An arginine on a β-strand, long and positively charged, was the most distinctive residue of the site, a patch of strands and loops on a cupin domain-containing protein from Pseudomonadota.

The target sequence was: MSEPASTGSTSAPSAAASRTPGAKRAGPGEHLFELATVNHMLGGPDYSSANGSCVEGDRMIVALMRMPVGTGAEPHSHPNEQWIYLLEGACRATIAGKQLEAKAGSLLYIPADAVHAIKVTSDHDVVFFTVKDASHNLFGIKA

The binder began as this antibody Fv: VH: EVQLQQSGPELVQPGASVKISCKTSGYTFTDSPMHWVKQSHGKSLEWIGGIKVRSDETSYKQSFKDKATLTVDKSSSTAYMELNSLTSEDSAVYYCATLAFDYWGQGTLVTVSA VL: DILLTQSPAILSVSPGERVSFSCRASQSIRQFVHWFQQRINGSPRLLIEYATIRLSGIPSRFSGSGSGTDFTLTINSVESEDIADYYCQQDKSPRQTFGSGTKLEIK

Structure prediction before any mutation:
Amino acid sequence: MSEPASTGSTSAPSAAASRTPGAKRAGPGEHLFELATVNHMLGGPDYSSANGSCVEGDRMIVALMRMPVGTGAEPHSHPNEQWIYLLEGACRATIAGKQLEAKAGSLLYIPADAVHAIKVTSDHDVVFFTVKDASHNLFGIKA
Amino acid sequence: EVQLQQSGPELVQPGASVKISCKTSGYTFTDSPMHWVKQSHGKSLEWIGGIKVRSDETSYKQSFKDKATLTVDKSSSTAYMELNSLTSEDSAVYYCATLAFDYWGQGTLVTVSA
Amino acid sequence: DILLTQSPAILSVSPGERVSFSCRASQSIRQFVHWFQQRINGSPRLLIEYATIRLSGIPSRFSGSGSGTDFTLTINSVESEDIADYYCQQDKSPRQTFGSGTKLEIK
Repeated sequence: MSEPASTGSTSAPSAAASRTPGAKRAGPGEHLFELATVNHMLGGPDYSSANGSCVEGDRMIVALMRMPVGTGAEPHSHPNEQWIYLLEGACRATIAGKQLEAKAGSLLYIPADAVHAIKVTSDHDVVFFTVKDASHNLFGIKA
Repeated sequence: EVQLQQSGPELVQPGASVKISCKTSGYTFTDSPMHWVKQSHGKSLEWIGGIKVRSDETSYKQSFKDKATLTVDKSSSTAYMELNSLTSEDSAVYYCATLAFDYWGQGTLVTVSA
Repeated sequence: DILLTQSPAILSVSPGERVSFSCRASQSIRQFVHWFQQRINGSPRLLIEYATIRLSGIPSRFSGSGSGTDFTLTINSVESEDIADYYCQQDKSPRQTFGSGTKLEIK
């Protein structure tokens, strides 16, 4: 759309639009989200197989994502700091030139602007919960 | 340390079958699929197929669907490939590989004597 | 199946020279290309993943580049231990394929 949402509009005066196309913006009075039904979107359309749900607050972006077997995320970066908690599966993560093996229960830390990639190594999908600061939208920049 | 140790060389007659083993250690066997790769003398690497260790689900290159059978034994952390109805065209080195091809076995030479 | 064409079949260079290996895909595979080294009597060794990411323990003289259909592996100063066959591989498709390989020889 040609115009960003303005404050004071009668259609949505108290809520800002999401930074990420397709993400749910947490509005006033909204404190519980059912991620299975809130939305469904790609986590990085140009570089990643990750797909799932995304909700944005004022300062944080959270997502629950699935990466299918045999897929992953090509090398990319973003201004956001990012944490990735694996719920299911296993992967090889390359972060700032360091190769790491992660599995269910692992927590990955991705510094701002660090180039990173993910390759699913398990014989079942990776499912992860991720948090980014809101200095940028959810999508990264292909490297 | 991740290790994939394959069974030793095989010298076999045409029409026979052979079963190659790939014993693993140093990682959780059910965490990654096992792939098998053929390399004929003087030729490139050729993917045969893979097996999902947790589910036993297999996938094969079309040309190997009637040639190769992939199985696993979870209790011994060992993957197997059986090649049937051997001909001289099956003479090759066969590799197992896992963790997205980061780790490979040492190879098993199969020689089918005419 | 996605065909990977490697050229040339043989590269013959002097120690210390820069050398580049070419891999071309029959259709776009974005960055789903991986490079392997195989020394004589050895197993393949993964060098580069996703076209550009050097694996742990791989010397810094190795680098990779490319996206889409054209990919390059470069050794910026060849050493005698680099005598080997080099293969590209794609896994964009579930039916994975390898290139025909390039043999590196040292004069």

All structures were computed, and every change in binding reflects a model's assessment of the predicted interface, not a measurement. Binder residues are marked HC (heavy chain) or LC (light chain) and numbered sequentially along each chain; unmarked residues are the target's.

## Step 1: LC D91G

LC D91G removed an acidic side chain from CDR-L3. The starting design, which was the first reference, could not be placed reliably on the target, so the aspartate had no assignable partner. The variant was a poorer predicted binder. Its placement was also uncertain, leaving no contacts to explain the loss.

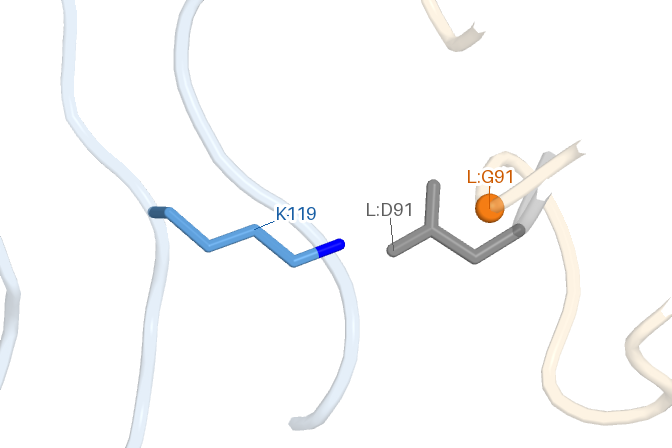
LC D91G is shown near K119, with the old side chain in gray, the new one in orange and the target's residues in blue. Dashes in these pictures mark polar contacts in a single prediction; the description keeps to bonds found in a majority of the models.

## Step 2: HC R54L, LC F32N and LC Y50K

HC R54L removed a charge from CDR-H2, while LC F32N and LC Y50K replaced aromatic rings in CDR-L1 and CDR-L2 with polar groups. None of the original residues had known partners. The combination underperformed in silico and gave no trustworthy pose, so no single substitution could be blamed.

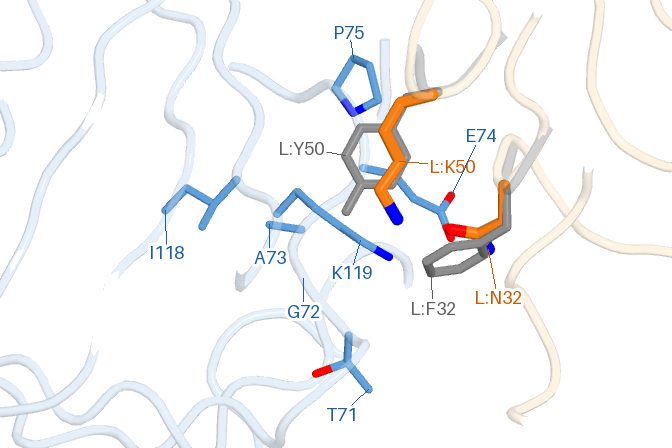
LC Y50K and LC F32N are shown with T71 through P75, I118 and K119.

## Step 3: HC D31G, HC S32T and LC S56G

HC D31G and LC S56G put glycines into CDR-H1 and CDR-L2, and HC S32T added a methyl group in CDR-H1, all at positions with undefined contacts. Predicted affinity decreased, and the complex stayed unresolved. The glycines may have loosened the loops, but that was conjecture.

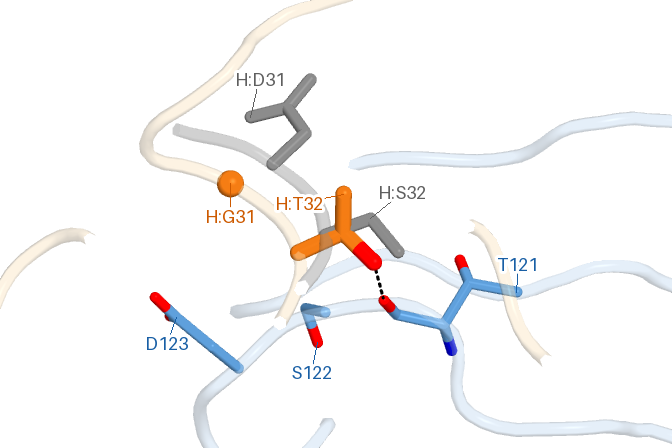
HC S32T and HC D31G appear beside T121, S122 and D123.

## Step 4: LC T52I

LC T52I exchanged a CDR-L2 threonine, its partners unknown, for a similarly branched but nonpolar residue. The substitution was predicted to be harmless, though no real help. No dependable pose emerged, and the reference was kept.

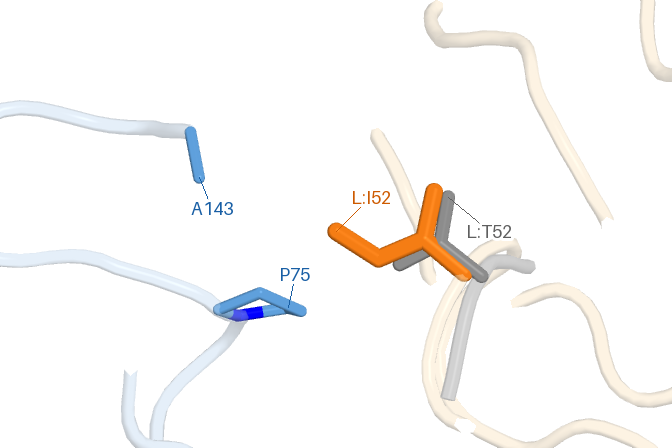
LC T52I is drawn with P75 and A143.

## Step 5: HC R54Y, LC E49I and LC I53L

HC R54Y and the framework substitution LC E49I each removed a charge, while LC I53L shifted a side-chain branch in CDR-L2. The old contacts were undetermined. Together the three were predicted to impair binding, for reasons the uncertain structure could not reveal.

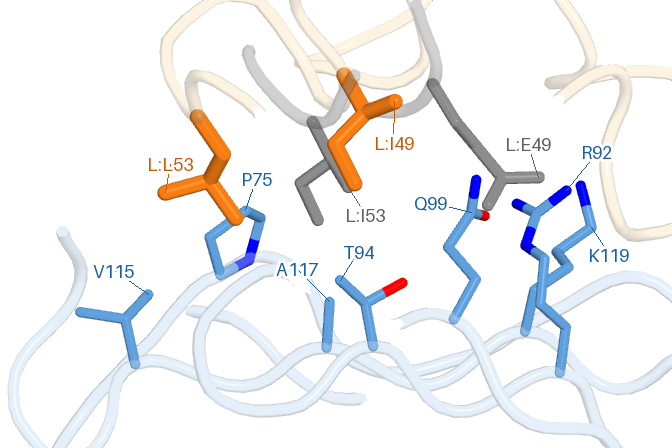
LC I53L and LC E49I are shown among target residues including P75, R92, T94 and K119.

## Step 6: HC P33L

HC P33L replaced a CDR-H1 proline that had no established partner. The result was a poorer predicted binder, again without a credible pose. Proline restrains the backbone, so its loss may have altered the loop's shape.

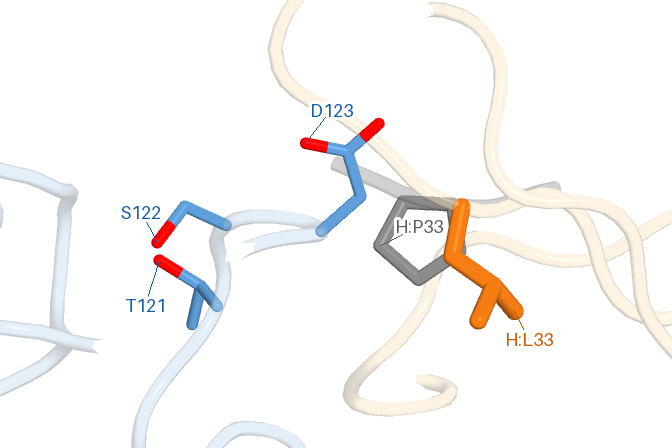
HC P33L appears next to T121, S122 and D123.

## Step 7: HC K52W

HC K52W traded a flexible CDR-H2 lysine, whose contacts were unknown, for a bulky indole. Predicted affinity fell. The model was too unsure of the complex to show why.

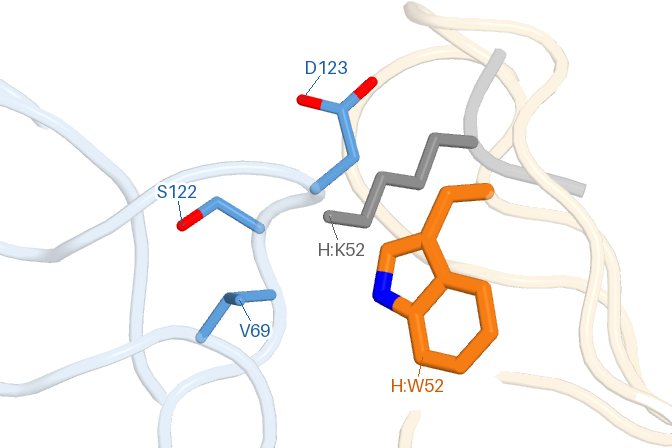
HC K52W is drawn with V69, S122 and D123.

## Step 8: HC D31E, HC K52R and HC L99N

HC D31E and HC K52R enlarged two side chains while keeping their charges, and HC L99N made a CDR-H3 position polar. None had defined contacts beforehand. The trio was predicted to be harmful, and neither a reliable structure nor a single substitution was available to separate the effects.

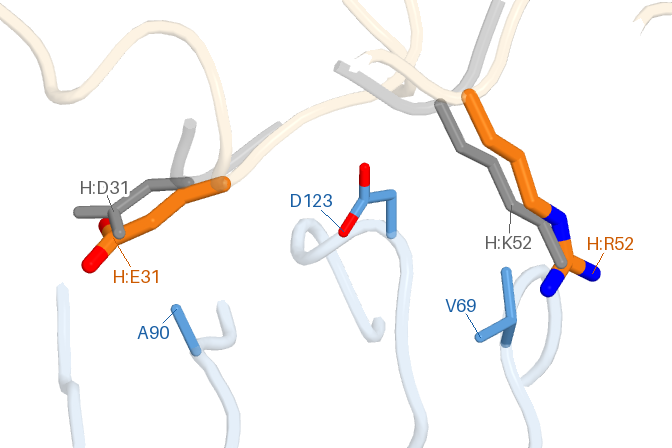
HC D31E and HC K52R are shown with V69, A90 and D123.

## Step 9: HC D31N

HC D31N turned the CDR-H1 aspartate, still without a known partner, into a neutral amide of similar size. It underperformed in silico. With the pose unsettled, the cause remained open.

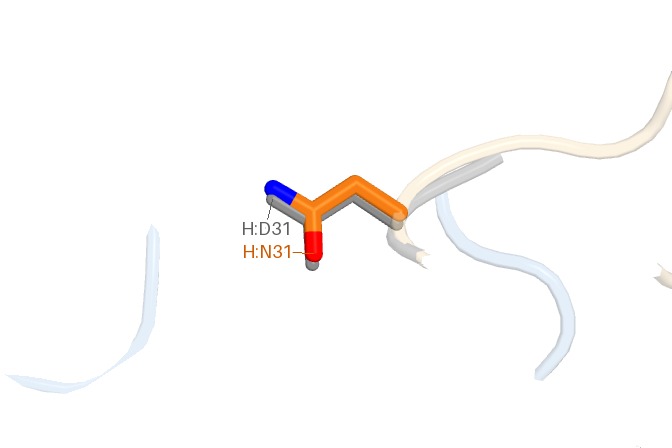
HC D31N is shown with no target residue near enough to draw.

## Step 10: LC I53R

LC I53R put a positive charge in place of a hydrophobic CDR-L2 residue with undefined contacts. This was predicted to impair binding, and no convincing interface appeared to account for it.

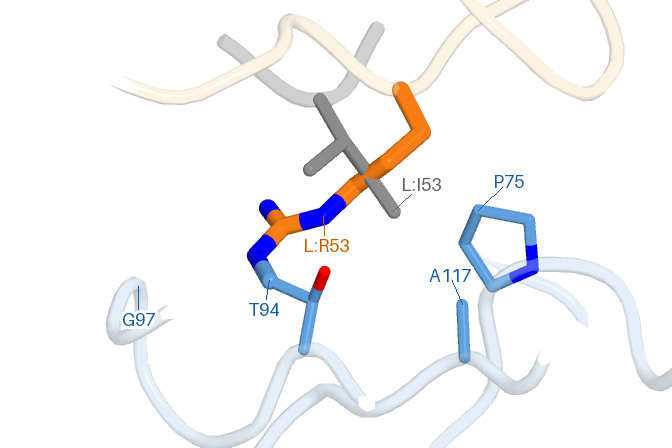
LC I53R appears with P75, T94, G97 and A117.

## Step 11: HC L99R

HC L99R made the same kind of exchange in CDR-H3, at a leucine whose contacts were likewise undefined. Predicted affinity increased greatly, and the variant became the reference.

The Fv now took up a definite pose. The side chain of HC R99 formed a salt bridge with E101, and its backbone hydrogen-bonded to R92. A long, basic side chain probably anchored the loop against this strand by pairing with the glutamate, which neither leucine nor the asparagine of step 8 could do.

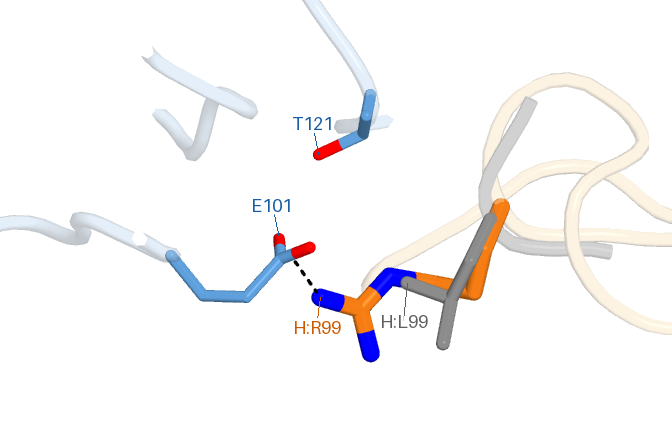
HC L99R is drawn with E101 and T121.

## Step 12: LC E49D

LC E49D shortened a framework glutamate that formed a salt bridge with R92 and lay against K119. The variant was a poorer predicted binder and was dropped.

The aspartate kept the bridge and hydrogen-bonded to T94, but no longer rested on K119. LC Y50 and LC S56 gained hydrogen bonds to the backbones of K119 and G97, respectively. Meanwhile HC D102 lost its salt bridge with R92, HC A100 its contact with K119, and HC R54 its packing against D123. The shorter acid may have drawn the light chain inward at the heavy chain's expense.

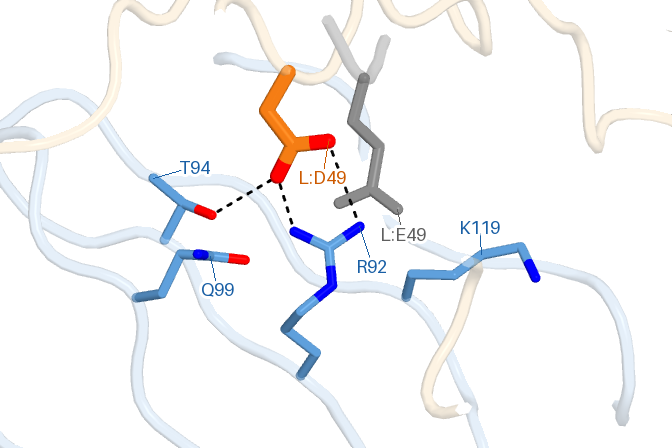
LC E49D is shown with R92, T94, Q99 and K119.

## Step 13: LC L55M

LC L55M replaced a CDR-L2 leucine that rested against Q99. It outperformed the reference in silico and was carried forward. The methionine touched R92 as well as Q99, so its longer, unbranched chain probably fitted more readily along the nonpolar stems of these polar residues.

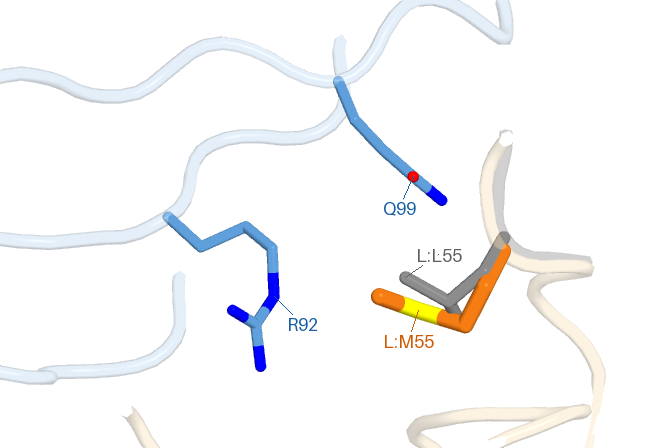
LC L55M appears beside R92 and Q99.

## Step 14: HC S32I

HC S32I replaced a CDR-H1 serine that hydrogen-bonded to the backbone of T121. Predicted affinity decreased sharply, and the reference stood. The model could no longer settle on a pose. Isoleucine has no hydroxyl to make that bond, and its bulk may have kept the two loops apart.

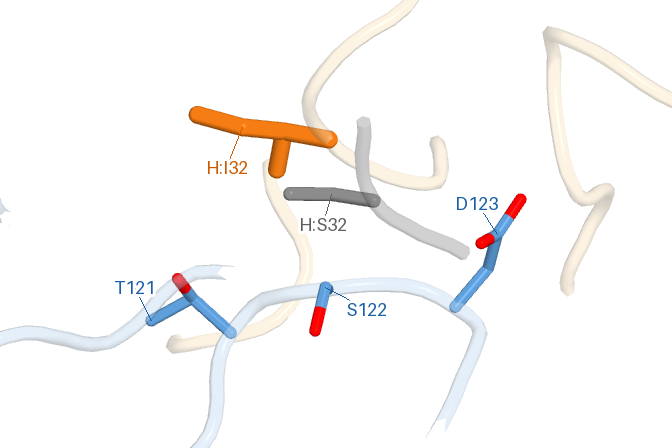
HC S32I is drawn with T121, S122 and D123.

## Step 15: HC D31E, HC K52L and LC F32N

HC D31E lengthened an aspartate that shared a backbone-to-backbone hydrogen bond with D123. HC K52L replaced a lysine lying against D123, and LC F32N a phenylalanine lying against E74. The combination was a far better predicted binder and became the reference.

HC E31 kept the backbone bond, HC L52 only grazed V69 and D123, and LC N32 hydrogen-bonded to E74. LC R30 came to rest on D46, and LC S56 on Q99. LC Q31 parted from K142, and LC Y50 lost its contact with A117 and its bond to the backbone of I118.

An amide plausibly suited the charged E74 better than a phenyl ring did, but no substitution was isolated. LC F32N and HC D31E had also appeared in the losing combinations of steps 2 and 8, so any benefit may have depended on the surrounding sequence.

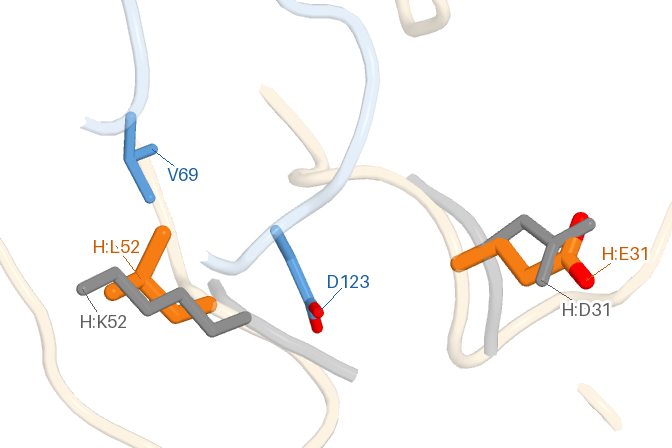
HC D31E and HC K52L are shown with V69 and D123.

## The final design and what the target wants

The best design came from step 15 and was a far better predicted binder than the start. It carried HC D31E, HC K52L, HC L99R, LC F32N and LC L55M.

Its sequence was: VH: EVQLQQSGPELVQPGASVKISCKTSGYTFTESPMHWVKQSHGKSLEWIGGILVRSDETSYKQSFKDKATLTVDKSSSTAYMELNSLTSEDSAVYYCATRAFDYWGQGTLVTVSA VL: DILLTQSPAILSVSPGERVSFSCRASQSIRQNVHWFQQRINGSPRLLIEYATIRMSGIPSRFSGSGSGTDFTLTINSVESEDIADYYCQQDKSPRQTFGSGTKLEIK

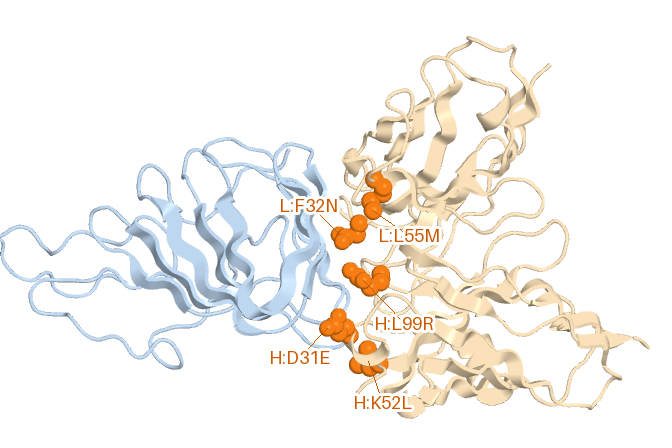
The whole final complex is shown with the target in pale blue, the binder in pale orange and the side chains that differ from the start as orange spheres.

Across the target's strands, the predictions favored complementary charges. The clearest case was arginine at HC 99, opposite E101. Acidic residues met the basic ones: HC D102 and LC E49 paired with R92, and LC D91 with K119. Glutamate served better than aspartate at LC 49, and methionine better than leucine at LC 55, beside R92.

At the target's loops, the modelled interface relied on hydrogen bonds and close packing. It favored a small hydroxyl side chain at HC 32 for the backbone of T121, while the backbones of HC E31, HC V53 and HC R54 held D123 and HC P33 lay against it. LC N32 and LC R30 gave E74 polar and basic partners, and LC Y50 and LC I53 covered P75. Asparagine at LC 32, glutamate at HC 31 and leucine at HC 52 were supported only as a set.

The predictions argued most strongly against a bulky nonpolar residue at HC 32, and also against shortening LC E49. LC D91G, LC I53R, HC D31N, HC P33L and HC K52W were each unfavorable too, though they were tried before the Fv had a defined pose and are weaker warnings.